# A nanobody against ribosomal subunit interface protein, residue by residue

The target was a bacterial ribosomal subunit interface protein: MQVQFNTDESVEGHEAMSQHAEEVVQRVLGRFGEQITRVEIHVSDVNGNKPGDNDKRCLMEARLAGRQPIAVTELAGSVHQAIDGAAQKLKRSVDSTLAKLADRRTPVSMPEDLPESPAD

The starting nanobody, numbered sequentially along the chain like the target, was: QVQLVESGGGLVQAGGSLRLSCAASGFTWRDESMGWYRQAPGKQRELVAAITKGVARVYADFVEGRFTISRGNAKNTVYLQMNSLSVEDTAVYYCATVLTLIPALFRTYWGQGTQVTVSS

Predicted structure:
Amino acid sequence: MQVQFNTDESVEGHEAMSQHAEEVVQRVLGRFGEQITRVEIHVSDVNGNKPGDNDKRCLMEARLAGRQPIAVTELAGSVHQAIDGAAQKLKRSVDSTLAKLADRRTPVSMPEDLPESPAD
Amino acid sequence: QVQLVESGGGLVQAGGSLRLSCAASGFTWRDESMGWYRQAPGKQRELVAAITKGVARVYADFVEGRFTISRGNAKNTVYLQMNSLSVEDTAVYYCATVLTLIPALFRTYWGQGTQVTVSS
């Protein structure tokens, strides 16, 4: 799983933020390492100025192997919070997407393959 | 000399619909992220919707399924279909594009904005 971290000109401390973002993504999304080929992260200041509350935005996109990508956005009062929040949103979206695909997977044309639990 | 020209704004009654258009020029049109932001008087500029270069669509939480972002056939055009408008949607709507300047650094370019006014 590759992690690409990008900032606009309004965001300082790029190297430290990039390291933090990579650590967060590995911790939160690392279990999807076979399904996610790349995570692209874009961090910016939506005000371009200092005065706003919740003025840091993180857009985070997961590139899924052989599937459409999933993207989320998080607005927070700090870059660290924006990255953390976006990673959690992305985890939930990836979990939901993969769960739907597992359910939609035709279990078989011939139902004898697996001893499924018909009681549920 | 990146240029973004918005159109489609105007006055509409609550519950109504508008379709915003944005044409971009002055850069290579392949796969750049484009989107819509808005700014109401006295408020900070906020993301409404974006379509990433990976073609994922992302929406702010307040959109609640009412708006749809799409690209035109020539990927230098983006649309925002806005349905079920309310007075809280009154703002100047800005088209934006994100261009990579050098690895890990991007810049957001903005249009002049188009006024959307929702009357009760």

Every structure here was computed rather than measured, so read each effect on binding as a prediction.

## CDR3 and the target strands at Thr7 and His42

The first mutant combined Val98→Met and Ala104→Gly in the nanobody's third binding loop, CDR3. Val98 had no consistent contact with the target, while Ala104 shared a backbone hydrogen bond with target Thr7. Against the target, the pair made for a far better predicted binder, and it became the working design. Met98 now rested against target His42, and Gly104 kept the backbone bond. Methionine's longer reach is a plausible explanation, though neither substitution was tested alone.

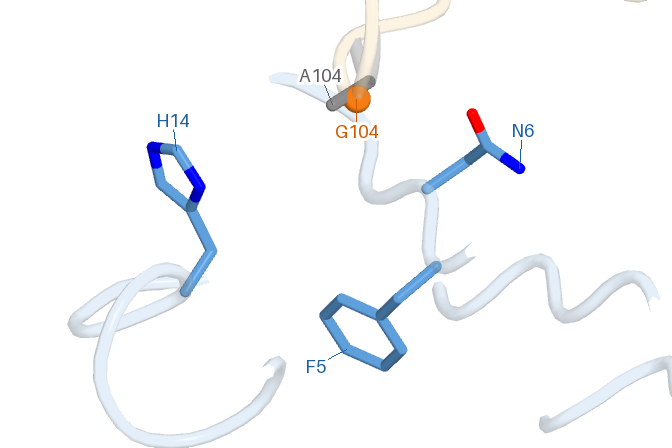
Ala104→Gly near target Phe5, Asn6 and His14, with the old side chain in gray, the new residue in orange and the target's residues in blue. In every panel, a dashed line is a polar contact in that particular model; the text goes by what most predictions agree on, which may be fewer bonds.

Next came Thr52→His in CDR2 and Phe106→Leu in CDR3. Thr52 had hydrogen-bonded to target Glu61. Phe106 had lain across target Asn6 to Asp8 and His42 to Ser44, its backbone bonded to Thr7. With both applied, predicted binding was greatly reduced, and the nanobody could not be placed reliably on the target. Leucine may have covered too little of the surface under the ring, or histidine may have disrupted the Glu61 bond.

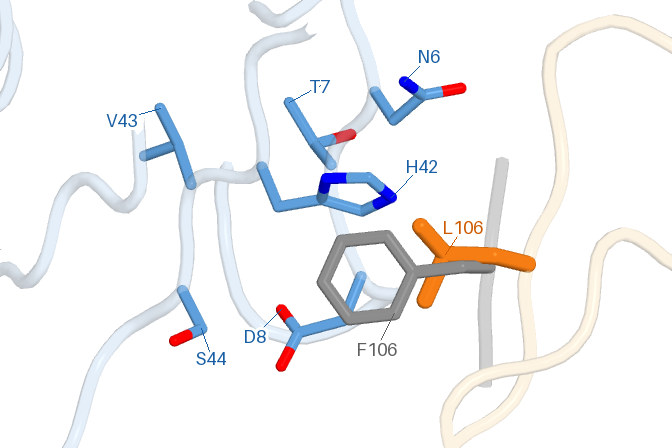
Phe106→Leu laid onto the earlier pose, among target Asn6 to Asp8 and His42 to Ser44.

Val58→Leu was paired with Phe106→Tyr. Val58 had sat against target Ala71, Val72 and Thr73, while Phe106 spanned the Thr7 and His42 strands. For this mutant, modeled binding deteriorated sharply, and no trustworthy complex emerged. Tyrosine adds only a hydroxyl, but burying one without a partner is costly. That may have happened here, although the larger side chain at 58 could also have contributed.

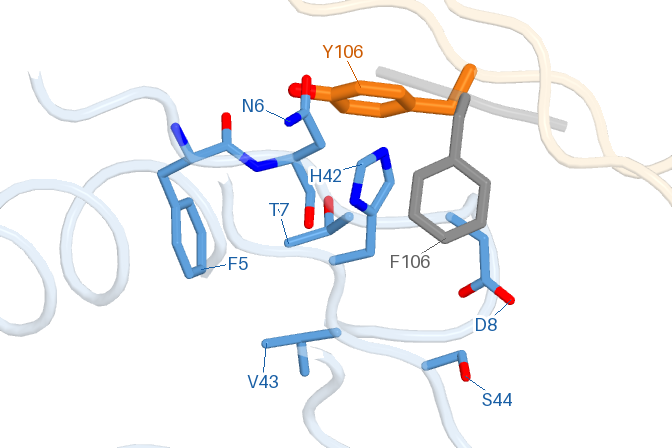
Phe106→Tyr overlaid on the earlier pose, with target Phe5 to Asp8 and His42 to Ser44.

Ala56→Arg and Met98→His replaced an alanine nestled against target Pro69, Ile70 and Ala71, and the methionine on target His42. The binder carrying them was predicted to underperform the working design by a wide margin. Its placement was uncertain, but arginine could have crowded a snug site, and histidine is more polar and less pliable than methionine.

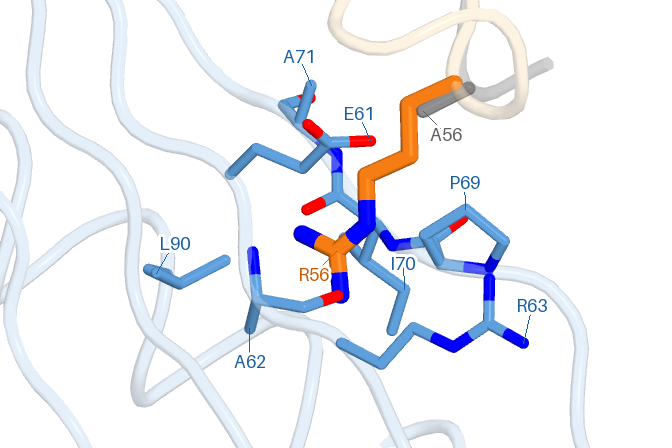
Ala56→Arg laid onto the earlier pose, near target Glu61, Arg63 and Pro69 to Ala71.

Another mutant joined Trp29→Val in CDR1 to Met98→Arg. Trp29 had made no lasting target contact, whereas Met98 had leaned on target His42. The combination made for a much worse binder in the prediction, with no dependable binding geometry. Putting a charge in place of a nonpolar contact seemed the likelier cause.

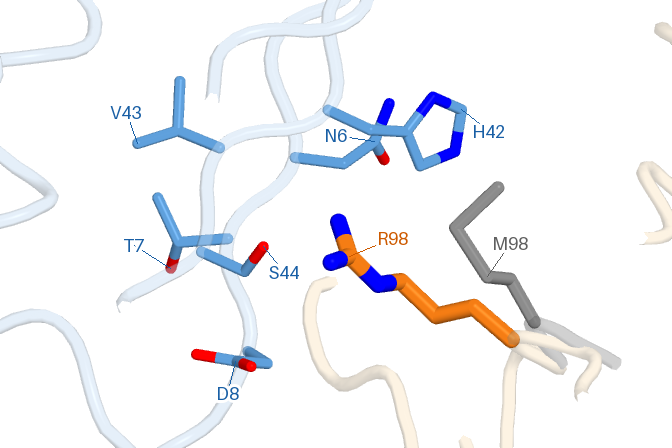
Met98→Arg overlaid on the earlier pose, beside target Asn6 to Asp8 and His42 to Ser44.

Gly104→Val and Phe106→Trp enlarged the residues whose backbones bonded to target Thr7. With these applied, binding was expected to be far weaker, and the modeled complex was too uncertain to read. A branched valine might have distorted the backbone pairing, or tryptophan might have overfilled the space that suited phenylalanine.

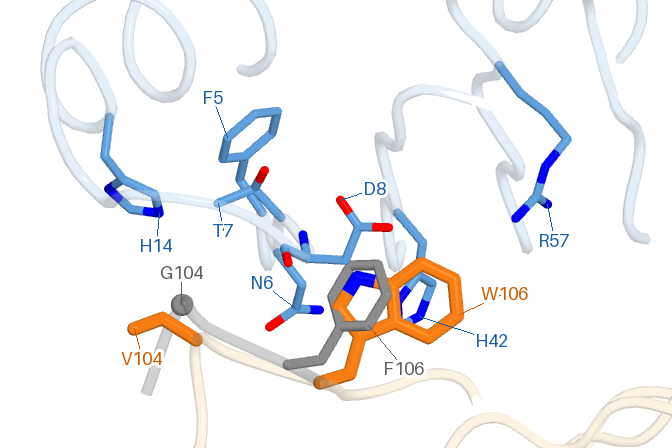
Phe106→Trp and Gly104→Val, with target Phe5 to Asp8, His14, His42 and Arg57.

Met98→Arg was then combined with Arg57→Ile. The nanobody's Arg57 had only grazed target Ala71, while Met98 supplied the contact with target His42. Predicted binding deteriorated steeply, again without a credible pose. Arg98 had now fared poorly alongside different partners, which suggested that its charged tip did not suit this site.

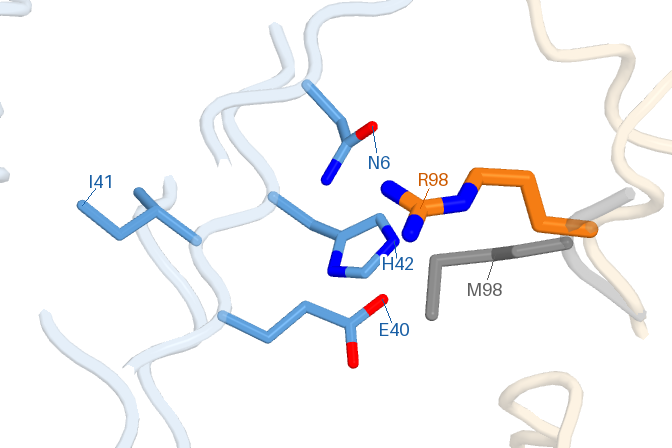
Met98→Arg laid onto the earlier pose, near target Asn6, Glu40, Ile41 and His42.

## CDR1 and the turn of CDR2

Trp29→Val appeared next with Val55→Gly. Trp29 had no regular partner on the target, and Val55 had just brushed target Pro69. This mutant outperformed the working design in predicted binding, so both substitutions were carried forward. Val29 also made no stable contact, and Gly55 lay only lightly against target Glu61 and Pro69. Those contacts do not explain the gain, although glycine may have eased the CDR2 turn.

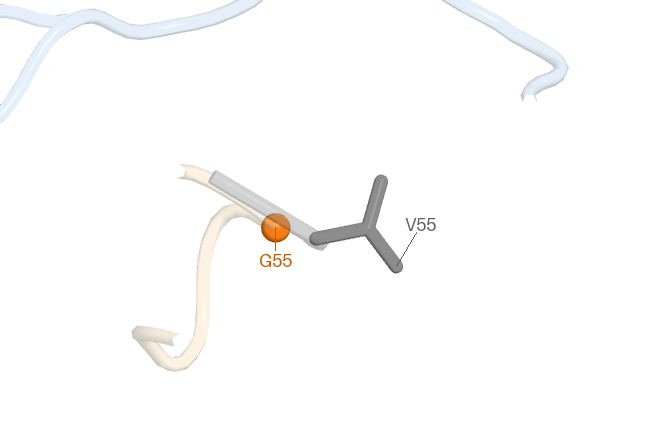
Val55→Gly, with the old binder laid onto the new pose and no target residue close enough to draw.

Ser33→Tyr was made alone, at a CDR1 position where serine had scarcely reached target Leu59. It made for a better predicted binder and joined the working design. Tyr33 settled against Leu59, probably because its larger side chain could cover a hydrophobic surface that serine had left open.

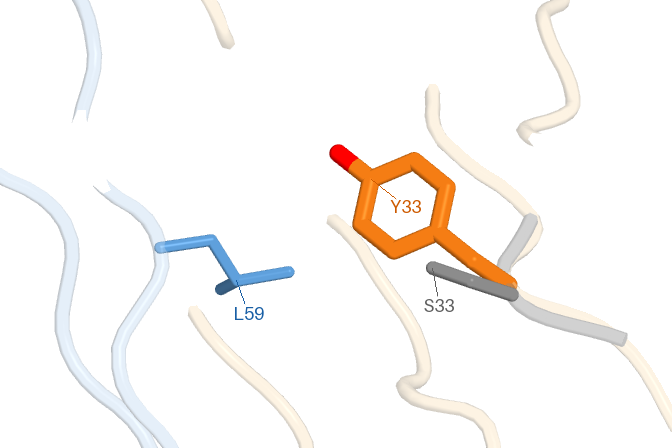
Ser33→Tyr beside target Leu59.

## Binder position 57 and the target's tail

Arg57→Gln removed a positive charge from the nanobody, at a residue that now lay against Ser117 in the target's C-terminal tail. With it applied, predicted binding was about maintained, and the working design stayed as it was. Gln57 only skimmed target Ala71, and the framework residue Gln44 lost its contact with target Asn47. Neither the tail contact nor the framework one appeared to be worth much.

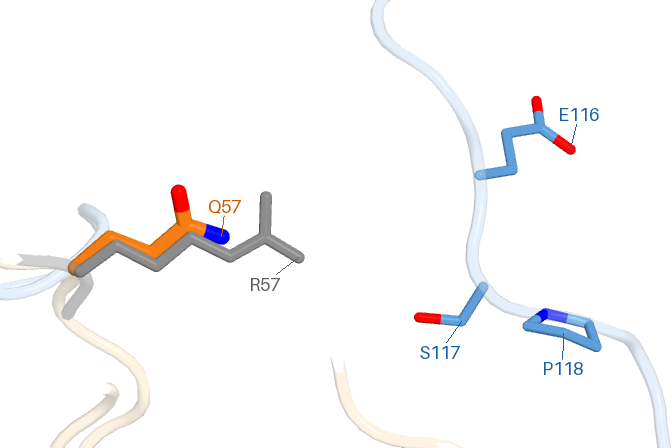
Arg57→Gln near target Glu116, Ser117 and Pro118.

Arg57→Tyr came with Gly104→Gln. Arg57 had touched target Ser117, and the Gly104 backbone had bonded to target Thr7 and His14. Modeled binding persisted essentially unchanged, so neither was kept. Tyr57 found no steady partner, and binder Gln44 again left target Asn47. Gln104 retained the backbone bonds and laid its side chain against His14, suggesting that this position did not strictly need glycine.

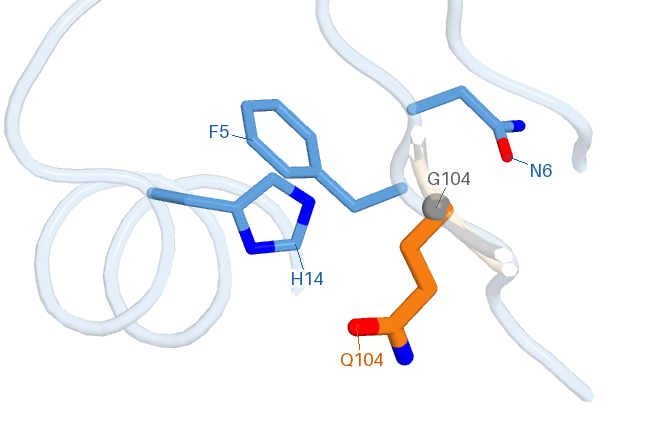
Gly104→Gln with target Phe5, Asn6 and His14.

Arg57→Ile and Thr108→Ile altered the neighbor of target Ser117 and a CDR3 threonine with no consistent contact. This binder roughly matched the working design in the prediction and was not adopted. Ile57 made no lasting contact, and Ile108 merely brushed target Asp8 and Ser44. Elsewhere, binder Arg107 settled against target Glu9, while binder Leu47 left target Thr73. The apparent tolerance for Ile57 strengthened the earlier case against Arg98.

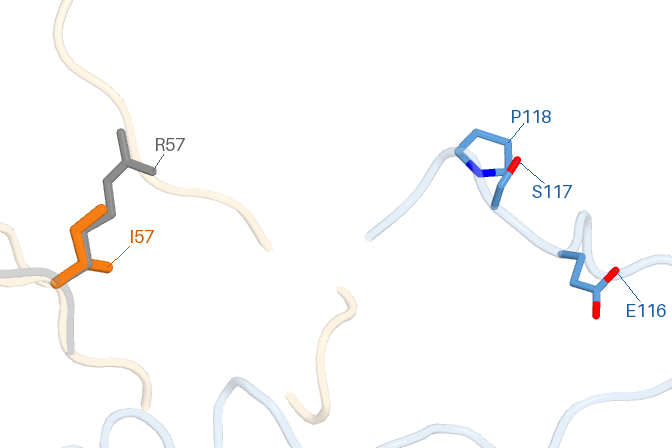
Arg57→Ile beside target Glu116, Ser117 and Pro118.

## CDR2 and the surface around target Glu61 and Ala71

Gly54→Met was combined with Leu105→Tyr. Gly54 had made glancing contact with target Glu61, Arg63 and Pro69, and Leu105 had rested on target Asp8 and Glu9. The pair made for a practically unchanged predicted binder and was set aside. Met54 spread across target Arg38, Glu40, Glu61, Ala62, Arg63 and Pro69, with a backbone hydrogen bond to Glu61, while Tyr105 moved to target His14. Covering such a charged surface with methionine may have earned little, or the substitutions may have offset each other.

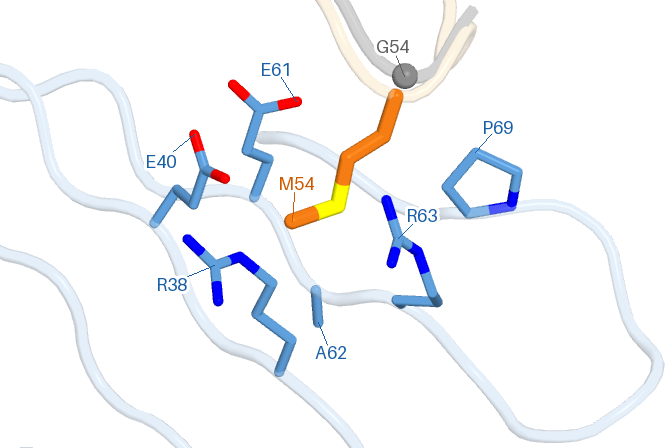
Gly54→Met among target Arg38, Glu40, Glu61 to Arg63 and Pro69.

Val58→Met and Phe106→Arg changed the valine on target Ala71 and the ring across the target's Thr7 and His42 strands. With both applied, expected binding fell drastically, and no reliable arrangement of the proteins emerged. Exchanging a well-surrounded aromatic ring for a charge was the likeliest problem, though Met58 was never examined separately.

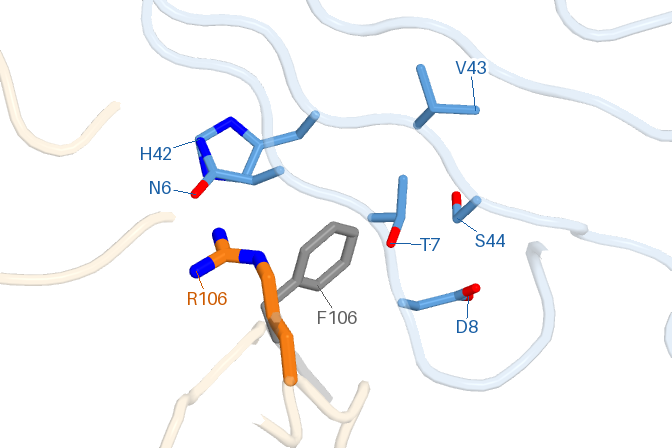
Phe106→Arg overlaid on the earlier pose, among target Asn6 to Asp8 and His42 to Ser44.

Ala56→Trp was paired with Gly104→Gln. Ala56 had fitted against target Pro69 to Ala71, and Gly104 had bonded to target Thr7 and His14. For this mutant, predicted binding deteriorated severely. The nanobody shifted, with Trp56 meeting target Gln68, Pro69 and Pro111. Binder Thr52 lost its hold on target Glu61, as did Gln44 on target Asn47. Gln104 kept the Thr7 bond but touched His14 without bonding to it. Since Gln104 had been tolerated before, tryptophan's bulk probably pushed CDR2 out of place.

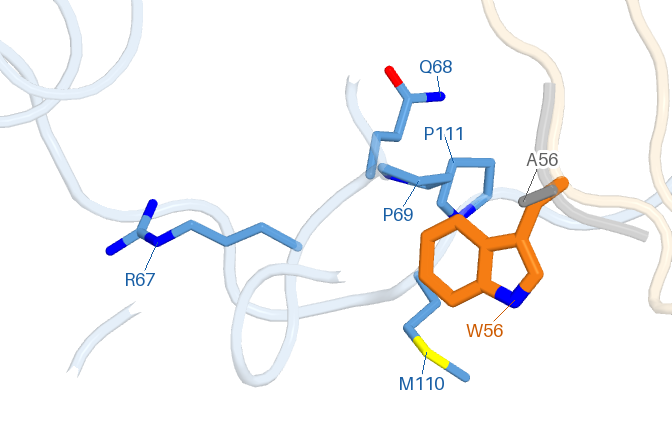
Ala56→Trp, with the old binder laid onto the new pose, near target Arg67 to Pro69, Met110 and Pro111.

Tyr33→Ile and Val58→Leu replaced the residues on target Leu59 and Ala71, respectively. The resulting binder was computed to be about level with the working design, which was retained. Ile33 reached target His42 as well as Leu59, and Leu58 covered target Leu59 and Ala71 to Thr73. Binder Gly104 gained a backbone bond to target Asn6, while the framework contacts with target Asn47 and Thr73 disappeared. Both positions seemed to accept other hydrophobic shapes, pointing to Tyr106 as the trouble in the earlier Leu58 mutant.

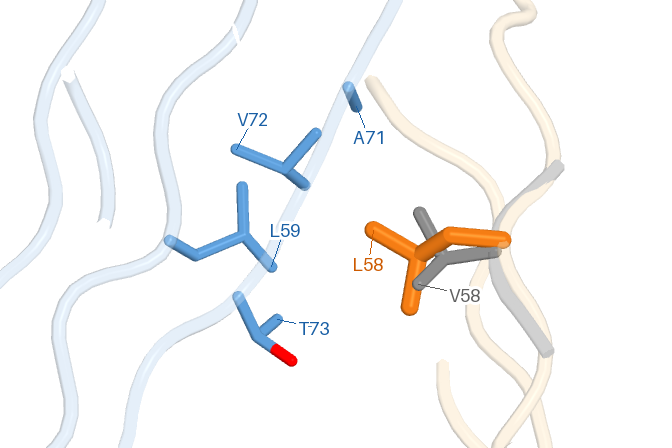
Val58→Leu with target Leu59, Ala71, Val72 and Thr73.

Thr52→Leu came with Leu101→Tyr. Thr52 had touched target Leu59 and hydrogen-bonded to Glu61, and Leu101 had lain against target Glu9. Together they made for a similar predicted binder and were not carried forward. In a shifted pose, Leu52 met target Glu61 and Ala71, and binder Leu47 reached target Arg57. Tyr101 only grazed Glu9, and binder Leu105 left target Asp8 and Glu9. The backbones of binder Gly55 and Ala56 now bonded to Glu61, perhaps compensating for the missing threonine hydroxyl.

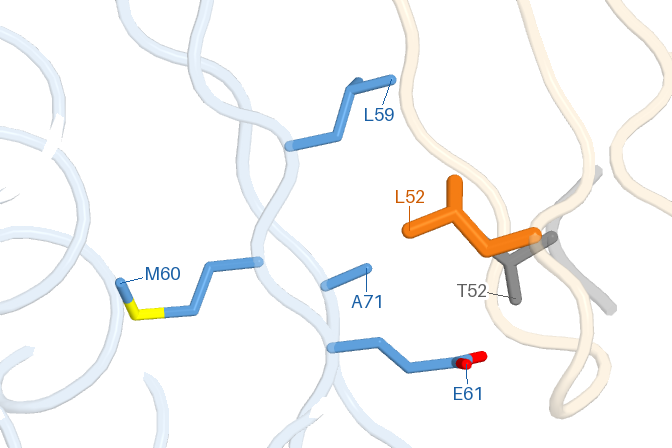
Thr52→Leu near target Leu59, Met60, Glu61 and Ala71.

## CDR3 from target His42 to Glu9

Met98→Ser and Phe106→Asn put small polar groups in place of the methionine on target His42 and the ring spanning the Thr7 and His42 strands. With these applied, modeled binding was heavily reduced. Ser98 hydrogen-bonded to His42, and the Asn106 backbone paired with target Thr7 and Glu9. Binder Thr108 also bonded to target Asp8, and binder Leu47 and Arg107 gained contacts. The new hydrogen bonds, which must compete with water, apparently could not repay the lost nonpolar packing.

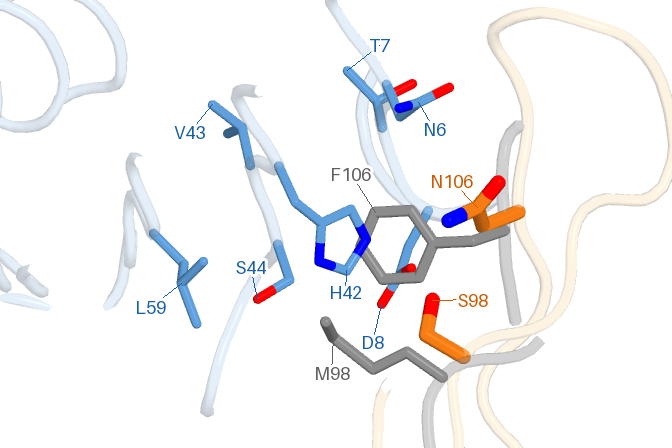
Phe106→Asn and Met98→Ser, with target Asn6 to Asp8, His42 to Ser44 and Leu59.

Leu105→Ile moved the branch point of a side chain that had rested on target Asp8 and Glu9. Predicted binding persisted at about the same level, and the working design kept leucine. Ile105 touched target Glu9 and His14, while Glu9 also gained a backbone bond from binder Phe106 and closer contact with binder Arg107. This looked like an even trade at an accommodating position.

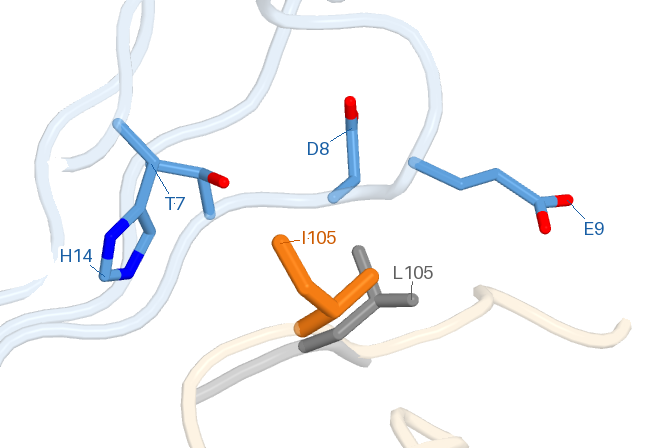
Leu105→Ile beside target Thr7, Asp8, Glu9 and His14.

## What this target wants from a binder

The best design overall carried Trp29→Val, Ser33→Tyr, Val55→Gly, Val98→Met and Ala104→Gly. Its interface was modeled with confidence, and its predicted binding was far better than that of the starting nanobody.

Its sequence was: QVQLVESGGGLVQAGGSLRLSCAASGFTVRDEYMGWYRQAPGKQRELVAAITKGGARVYADFVEGRFTISRGNAKNTVYLQMNSLSVEDTAVYYCATMLTLIPGLFRTYWGQGTQVTVSS

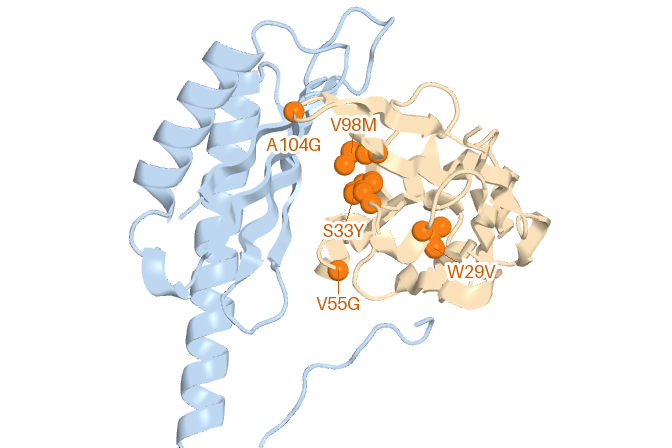
The whole final complex, with the target in pale blue, the binder in pale orange and side chains that differ from the start as orange spheres.

The predictions favored a CDR3 that pairs its backbone with target Thr7, through positions 104 and 106, and covers the adjoining strands with nonpolar side chains. That meant phenylalanine at 106 and methionine at 98, against target His42. Every mutant that replaced either fared far worse, even with another aromatic ring at 106. Each carried a second substitution, so this evidence rests on the repeated pattern.

Elsewhere on the binder, they favored a sizeable hydrophobic or aromatic residue at 33 over target Leu59, a small alanine at 56 against target Pro69 to Ala71, and valine or leucine at 58. Target Glu61 seemed to want a hydrogen-bond partner, whether Thr52 or the CDR2 backbone. Val29 and Gly55 helped as a pair, for reasons the contacts left unclear.

Binder positions 54, 57, 101, 105 and 108 accepted changes without a predicted gain, as did 104 with glutamine, so extra contacts alone were a poor guide. The choices to avoid, on these predictions, were bulk at 56, charged or polar residues at 98, and giving up the phenylalanine at 106.